# Designing an antibody Fv against a peptidase inhibitor I78 family protein

The target is a peptidase inhibitor I78 family protein: MAPTQGSQDTPDRYVGLDAESAERQAHDRGWSTVRQLPPGAIITMEYRAGRLNFEVRDGTVTRAWKG

The starting Fv, numbered sequentially along each chain: VH: QVQLPESGPRLVKPSETLSLTCSVSGESVSSRNYIWTWIRQHPGKGLEWIGNILYTGETQYSPSLKTRLTISIDTSKNQFYLRLNSATAADTAVYYCARISVNRDGPFDYVDGMDVWGQGTTVTVSS VL: DIVMTQSPLSLPVTPGEPASISCRSSQSLVLDGDNNYLDWYLQKPGQSPQLLIYLASNRFSGVPDRFSGSGSGTYFTLKISRVEAEDVGVYYCMQDLAAPITFGQGTKVEIK

Here is the predicted structure of the unmutated complex.
């Protein structure tokens, strides 16, 4: 089966990591898209399979969620 | 033709609640392609963002107004609303509703800007 | 808050001549690749603002091709290749990268 490997991951593991390193690790774990967002980003509730979202402050992941 | 007329009382007394309605026609407030927004413009001044609401009810508010501000949506009436409590003369402005277009082409969601605006309604806060 | 600073604040123009307005942001407006979350709006006298340019350089539907936007990161320019009388009003840049959404102070363009 083409995997939903990213969706099996636990986004919280990326919190506190350097954003560049976290994105590389996320791709290695099967996330097809990583979106790095500033605090307060203007976004919708659109859910995308295989996408992992990071809120990034000063180069560090402060929140992570799938969708 | 999408239209966003604003309505509500034009005169508000200090300490009372400023309440406005944006009536959306030609498009559904339930559309996931848009974010609904309130903007105001003080006399002789520039534009100030008040806040956003999505069809889901999720909101983002200007930090300077957050403690007094409620934005809400009624999908059955195809309207969204602004309530600003404890009004003062500093709230005197022209109030606009607008929509922010969201583009979902490709792997990211982009906001394309406020592509439709209401005509604006003047609200005066005065004793 | 991302501060948006426009220059000039007042721009008298002669019809037929070019005009240029700049906008600086206190933070980069680039997100996810190369998109710059910078818009330009025109508010004609007595009217609501109208969208001219989105994502720094894309003309909105119906906007004449004499309007163009350029720039990236923290510095952006709106150009009018040949000003017409109908182009008078106040021009605003705006960022919608992050809440609070913020506008520049406005540039009043008027015929001299």
């Amino acid at each position: 089966m083409a995997p939903t490997q990213g969706s099996q991951d636990t986004p919280d593991r990326y919190v506190g990591l350097d954003a560049e390193s976290a994105e590389r690790q996320a791709h290695d774990r099967g996330w097809s898209t990583v979106r790095q967002l500033p605090p307060g980003a203007i976004i919708t509730m659109e859910y995308r399979a295989g996408r992992l979202n990071f809120e990034v402050r000063d180069g560090t992941v402060t929140r992570a969620w799938k969708g | 033709q999408v239209q966003l007329p604003e309505s509500g009382p034009r005169l508000v007394k200090p300490s009372e609640t400023l309440s406005l309605t944006c009536s959306v026609s030609g498009e559904s407030v339930s559309s996931r392609n848009y974010i609904w927004t309130w903007i105001r413009q003080h006399p002789g001044k520039g534009l100030e963002w008040i806040g956003n609401i999505l069809y889901t009810g999720e909101t983002q508010y200007s930090p300077s107004l957050k403690t007094r501000l409620t934005i809400s949506i009624d999908t059955s009436k195809n309207q969204f609303y602004l309530r600003l409590n404890s009004a003062t003369a500093a709230d005197t402005a022209v109030y606009y509703c607008a929509r922010i277009s969201v583009n979902r082409d490709g792997p990211f969601d982009y906001v394309d800007g406020m592509d439709v605006w209401g005509q604006g309604t003047t609200v005066t806060v005065s004793s | 808050d991302i501060v948006m600073t426009q220059s000039p604040l007042s721009l008298p123009v002669t019809p037929g001549e070019p005009a240029s307005i700049s906008c600086r942001s206190s933070q980069s407006l680039v997100l996810d690749g190369d998109n710059n979350y910078l818009d330009w709006y025109l508010q004609k006298p007595g009217q609501s603002p109208q969208l001219l340019i989105y994502l720094a350089s894309n003309r909105f539907s119906g906007v004449p091709d004499r309007f163009s936007g350029s720039g990236s990161g923290t510095y952006f320019t709106l150009k009018i290749s040949r000003v017409e009388a109908e182009d008078v009003g106040v021009y605003y840049c705006m960022q919608d990268l992050a809440a609070p959404i913020t506008f520049g102070q406005g540039t009043k363009v008027e015929i001299k």

All structures here are computed, and each edit's effect is inferred from how a prediction rates the interface, not from measurement.

## Contacts at G40, T44 and E46

What happens when heavy-chain R32Q is paired with light-chain A99L? R32, in CDR-H1, forms a salt bridge with target E46, while A99, in CDR-L3, shares a backbone hydrogen bond with target G40. Predicted binding is weaker, and the starting design remains the parent. The mutant cannot be placed reliably on the target, so its contacts are unknown and neither edit can be singled out.

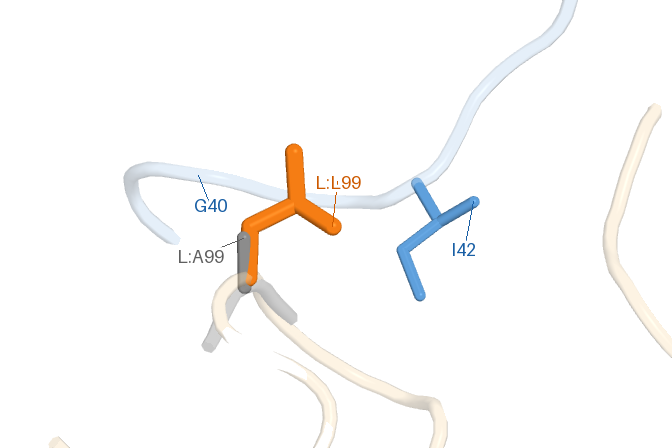
Light-chain A99L near target G40 and I42, with the old side chain gray, the new one orange and target residues blue. Here and below, any dashes link polar atoms that lie close in one sampled model; the text goes by what most predictions agree on, which may be fewer bonds.

How does heavy-chain I35Q fare? This CDR-H1 isoleucine rests against target T44. The edit weakens predicted binding and is dropped. Again no trustworthy pose emerges, though a flexible, polar glutamine may be a poor substitute for a compact hydrophobic surface against threonine.

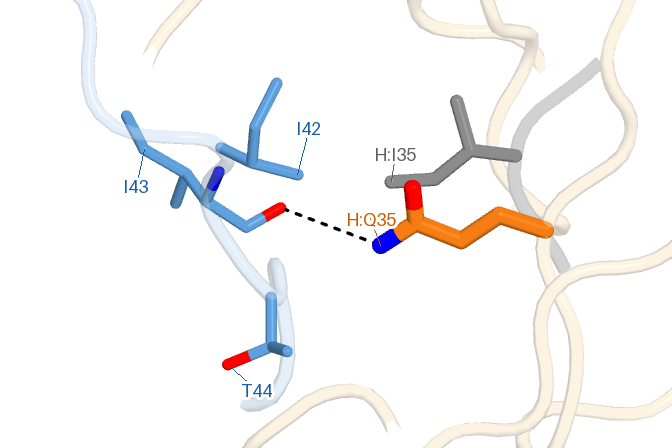
Heavy-chain I35Q beside target I42, I43 and T44.

## CDR-H3 and target R48

What does heavy-chain G106K do? The glycine hydrogen-bonds to target R48 through its backbone. Predicted binding is essentially unchanged, so the parent stays. Lysine keeps that bond and adds no contact, suggesting that the backbone does the work here.

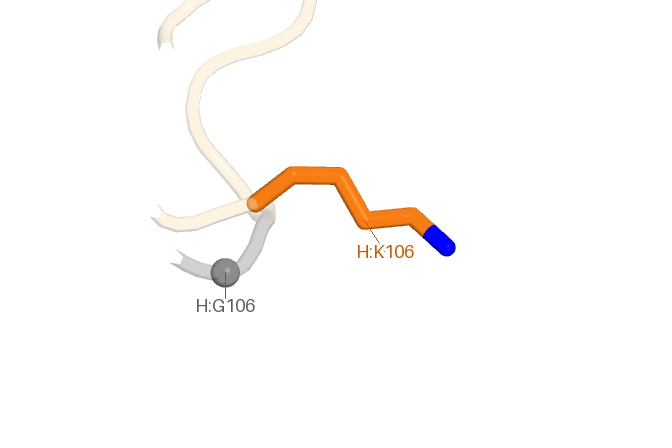
Heavy-chain G106K, with no target residue close enough to draw.

And heavy-chain R104F, in the same loop? R104 hydrogen-bonds to target T44, lies against E46 and makes a backbone hydrogen bond to R48. Predicted binding becomes much stronger, and this mutant is the new parent. Phenylalanine keeps only the E46 packing, while heavy-chain P107 gains a backbone hydrogen bond to target R51. Replacing arginine may let the loop settle better, although the contacts alone hardly explain so large a gain.

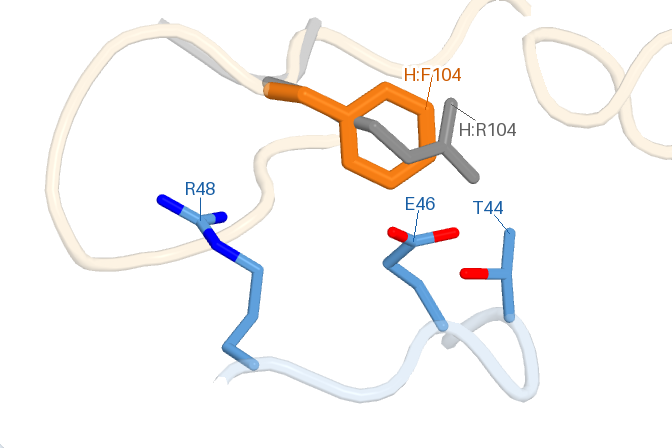
Heavy-chain R104F among target T44, E46 and R48.

## The G40–I42 stretch and E46

What comes of light-chain A99G? The alanine's link to target G40 runs from backbone to backbone. Binding is predicted to be weaker, and alanine stays. The hydrogen bond survives, so the cost may lie in glycine's flexibility, which makes a loop harder to hold in one shape.

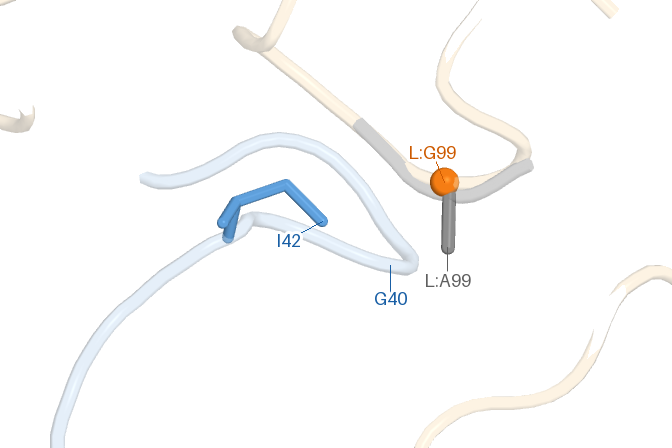
Light-chain A99G next to target G40 and I42.

How do heavy-chain R32H and light-chain D96L work together? R32 leans on target E46 and forms a salt bridge with it, while D96 in CDR-L3 only grazes target I42. The pair gives stronger predicted binding, and both edits carry forward. H32 just brushes target T44 and E46, and L96 still only grazes I42. Light-chain L31 gains packing with target P38, while light-chain L97 loses its backbone bond to I42. Removing a charge near hydrophobic I42 could help, but neither edit is tested alone.

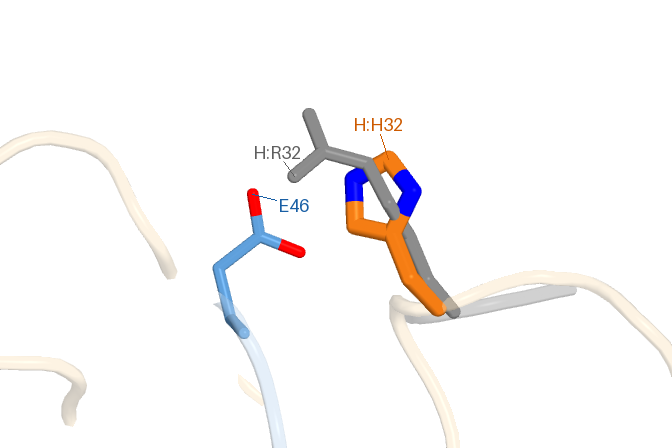
Heavy-chain R32H beside target E46.

What about heavy-chain F104K with light-chain Y37F? F104 sits against target E46, and Y37 in CDR-L1 has no lasting target contact. Predicted binding is stronger, making this mutant the parent. K104 forms a salt bridge with E46, though it also approaches the like-charged target R48, and F37 still makes no steady contact.

Heavy-chain H32 now meets E46, F108 gains a backbone bond to target R51, and Y110 settles against target R35. Heavy-chain D109 loses a salt bridge to R35, and light-chain L31 leaves P38. The gain may come from this wider rearrangement and cannot be assigned to either edit.

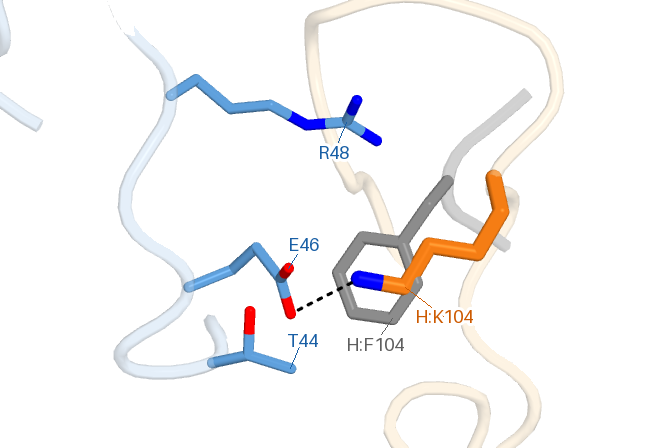
Heavy-chain F104K with target T44, E46 and R48.

## The target loop from P38 to M45

Where do heavy-chain L54F and light-chain A98L lead? L54 in CDR-H2 nestles against target T44 and M45, while A98 in CDR-L3 skims target P38 through I42. Predicted binding is far weaker, and both edits are discarded. F54 trades M45 for I43, and L98 presses on P38 and G40. Some hydrogen bonds appear elsewhere, but heavy-chain Q60 loses its bond to G40 and heavy-chain P107 leaves target T33. The added bulk may shift how the target sits.

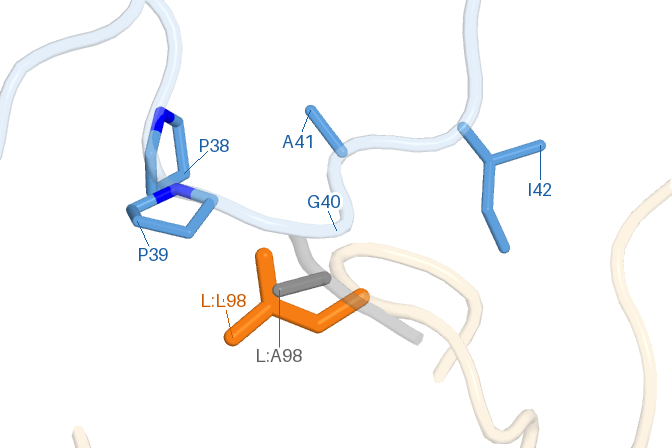
Light-chain A98L along target P38 through I42.

What if heavy-chain L54F comes with light-chain A99H instead? In the parent, L54 contacts target T44 and M45, and A99 bonds to the G40 backbone. This mutant has weaker predicted binding and is set aside. F54 again moves toward I43, and H99 keeps the backbone bond while adding packing with G40. Heavy-chain Q60 loses its bonds to both G40 and A41, and heavy-chain H32 loses its E46 packing. Either larger side chain could be displacing the target loop.

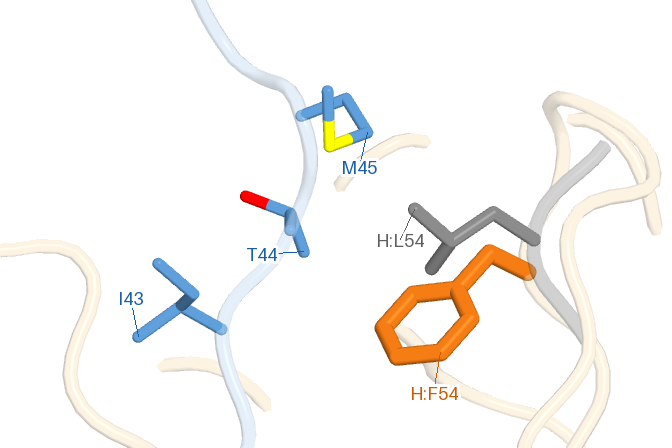
Heavy-chain L54F near target I43, T44 and M45.

## The strands at T33 and R51

How does CDR-H3 respond to heavy-chain P107W? The proline touches target T33, and its backbone hydrogen-bonds to R51. Predicted binding weakens, so proline is retained. Tryptophan preserves both contacts and heavy-chain K104 gains a backbone bond to target R48, but heavy-chain F108 loses its R51 bond and Y110 comes away from R35. Proline's rigid ring probably helps position the residues that follow it.

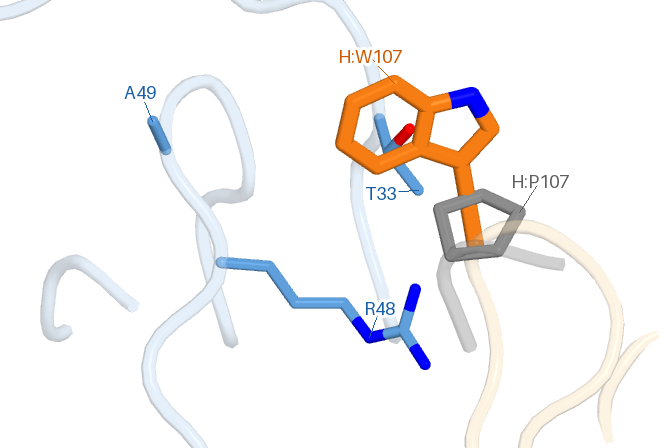
Heavy-chain P107W with target T33, R48 and A49.

## Around M45 and P38

Does heavy-chain T56S make a difference? This CDR-H2 threonine makes only glancing contact with target M45. Predicted binding holds about level, and the parent is kept. Serine makes the same faint contact, so threonine's extra methyl group seems to contribute little.

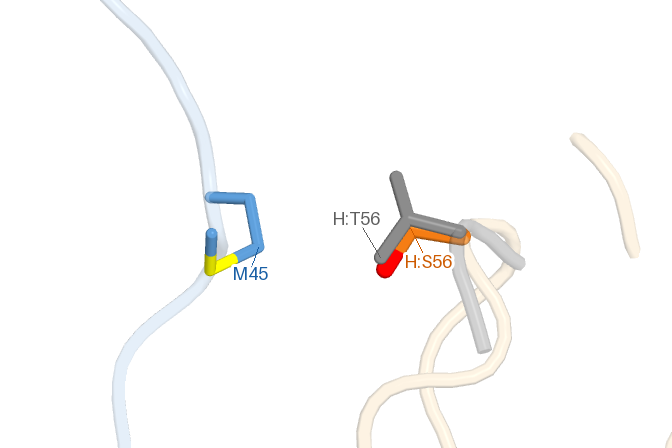
Heavy-chain T56S beside target M45.

What follows from heavy-chain L54Y plus T56N? L54 lies against target T44 and M45, with T56 at the edge of M45. The result is weaker predicted binding, and neither edit is kept. Y54 contacts I43 and T44 and hydrogen-bonds to the I43 backbone, N56 stays peripheral, and heavy-chain Y55 gains a hydrogen bond to target E46. Like phenylalanine, tyrosine gives up the M45 packing, which may matter more than the added bonds.

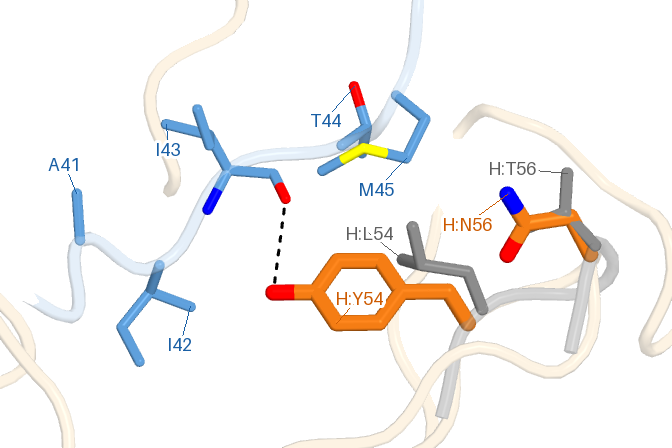
Heavy-chain L54Y and T56N near target A41 through M45.

How does heavy-chain T56G combine with light-chain L31P? T56 brushes target M45, and L31 in CDR-L1 rests on target L37. Predicted binding turns much weaker, leaving the parent in place. G56 has no steady contact, and P31 only grazes target Q36. Heavy-chain L54 and E58 both lose M45. Despite a few new contacts elsewhere, giving up hydrophobic packing at both L37 and M45 is a plausible cause.

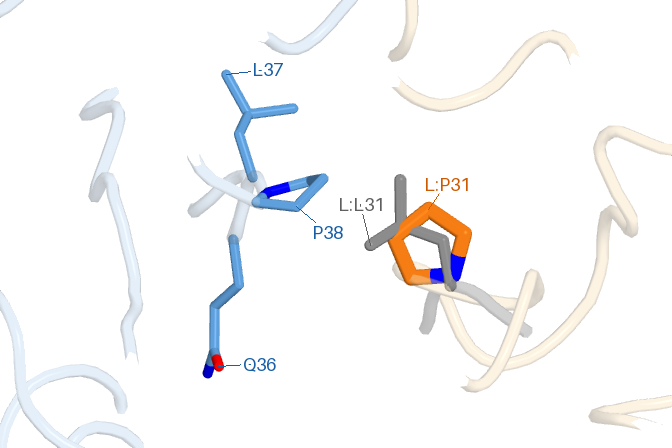
Light-chain L31P near target Q36, L37 and P38.

What is the effect of heavy-chain K104M with light-chain A98V? K104 pairs with target E46 while sitting near R48, and A98 lightly touches target P38 through I42. Little changes in predicted binding, so the parent stands. M104 lies against E46 and makes a backbone bond to R48, while V98 meets P38 and G40. The salt bridge looks dispensable, although the edits could be offsetting each other.

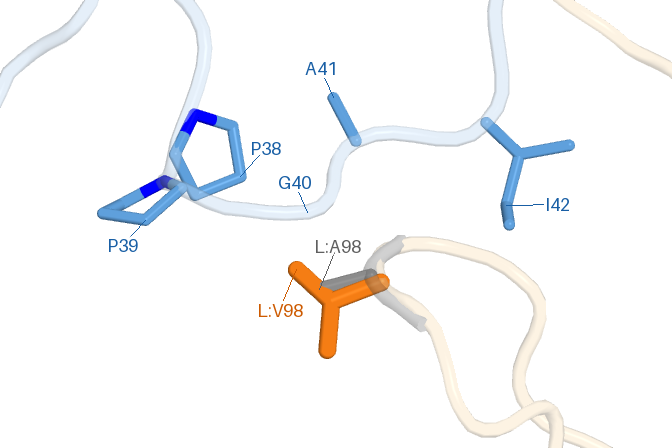
Light-chain A98V along target P38 through I42.

## Contacts at I42 and R35

What happens with heavy-chain N52W and F108Y? N52 in CDR-H2 just reaches target I42. F108 in CDR-H3 lies across target T33 and R35, with backbone bonds to R35 and R51. Predicted binding is far weaker, and the mutant is not kept. No dependable pose remains. Tryptophan's bulk or tyrosine's hydroxyl might fit poorly, but their effects cannot be separated.

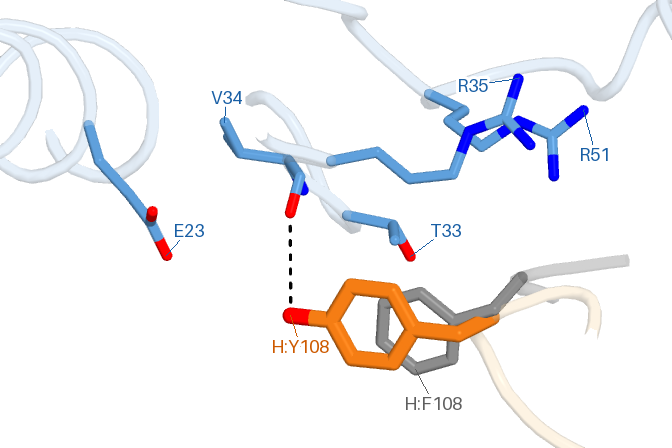
Heavy-chain F108Y with target T33, V34, R35 and R51.

## What this target wants

The best design carries heavy-chain R32H and R104K, the latter reached through phenylalanine, plus light-chain Y37F and D96L. Its predicted binding is much stronger than the starting design's, and its modelled interface is moderately confident.

Its sequence is: VH: QVQLPESGPRLVKPSETLSLTCSVSGESVSSHNYIWTWIRQHPGKGLEWIGNILYTGETQYSPSLKTRLTISIDTSKNQFYLRLNSATAADTAVYYCARISVNKDGPFDYVDGMDVWGQGTTVTVSS VL: DIVMTQSPLSLPVTPGEPASISCRSSQSLVLDGDNNFLDWYLQKPGQSPQLLIYLASNRFSGVPDRFSGSGSGTYFTLKISRVEAEDVGVYYCMQLLAAPITFGQGTKVEIK

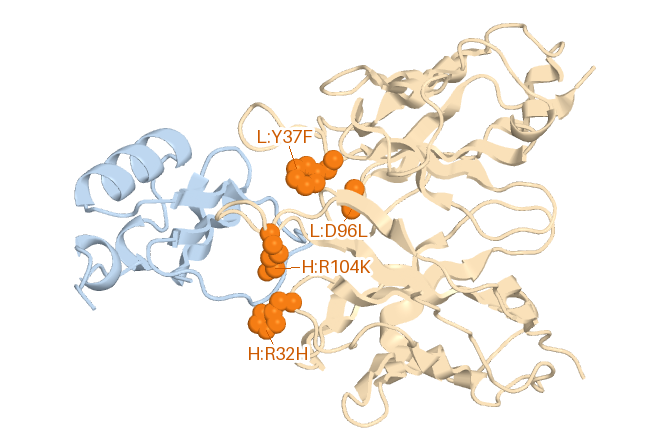
The final complex, with the target pale blue, the binder pale orange and side chains that differ from the start as orange spheres.

The predictions favor a CDR-H3 shaped to meet the target's arginines. Heavy-chain G106, P107 and F108 supply backbone hydrogen bonds to R48, R51 and R35, while D109 offers a negative charge to R48 and R51. Proline at 107 and aromatic packing from F108 and Y110 are worth preserving. Beside target E46, heavy-chain 104 does better with phenylalanine than arginine, and lysine or methionine also works in the combinations tried. Heavy-chain H32 can hydrogen-bond to E46 without the original salt bridge.

Along the target loop, the predictions favor aliphatic side chains: heavy-chain I35 and L54 at T44 and M45, light-chain L31 at L37, and light-chain L97 and I101 at P38 and I42. Light-chain 99 does best as alanine, with heavy-chain Q60 bonding to the G40 and A41 backbone.

Avoid glutamine at heavy-chain 35, tryptophan at heavy-chain 107 and glycine at light-chain 99. Be wary too of aromatics at heavy-chain 54, bulk at light-chain 99 and proline at light-chain 31, though these appear only in paired edits. Extra contacts do not reliably strengthen predicted binding when they displace existing ones.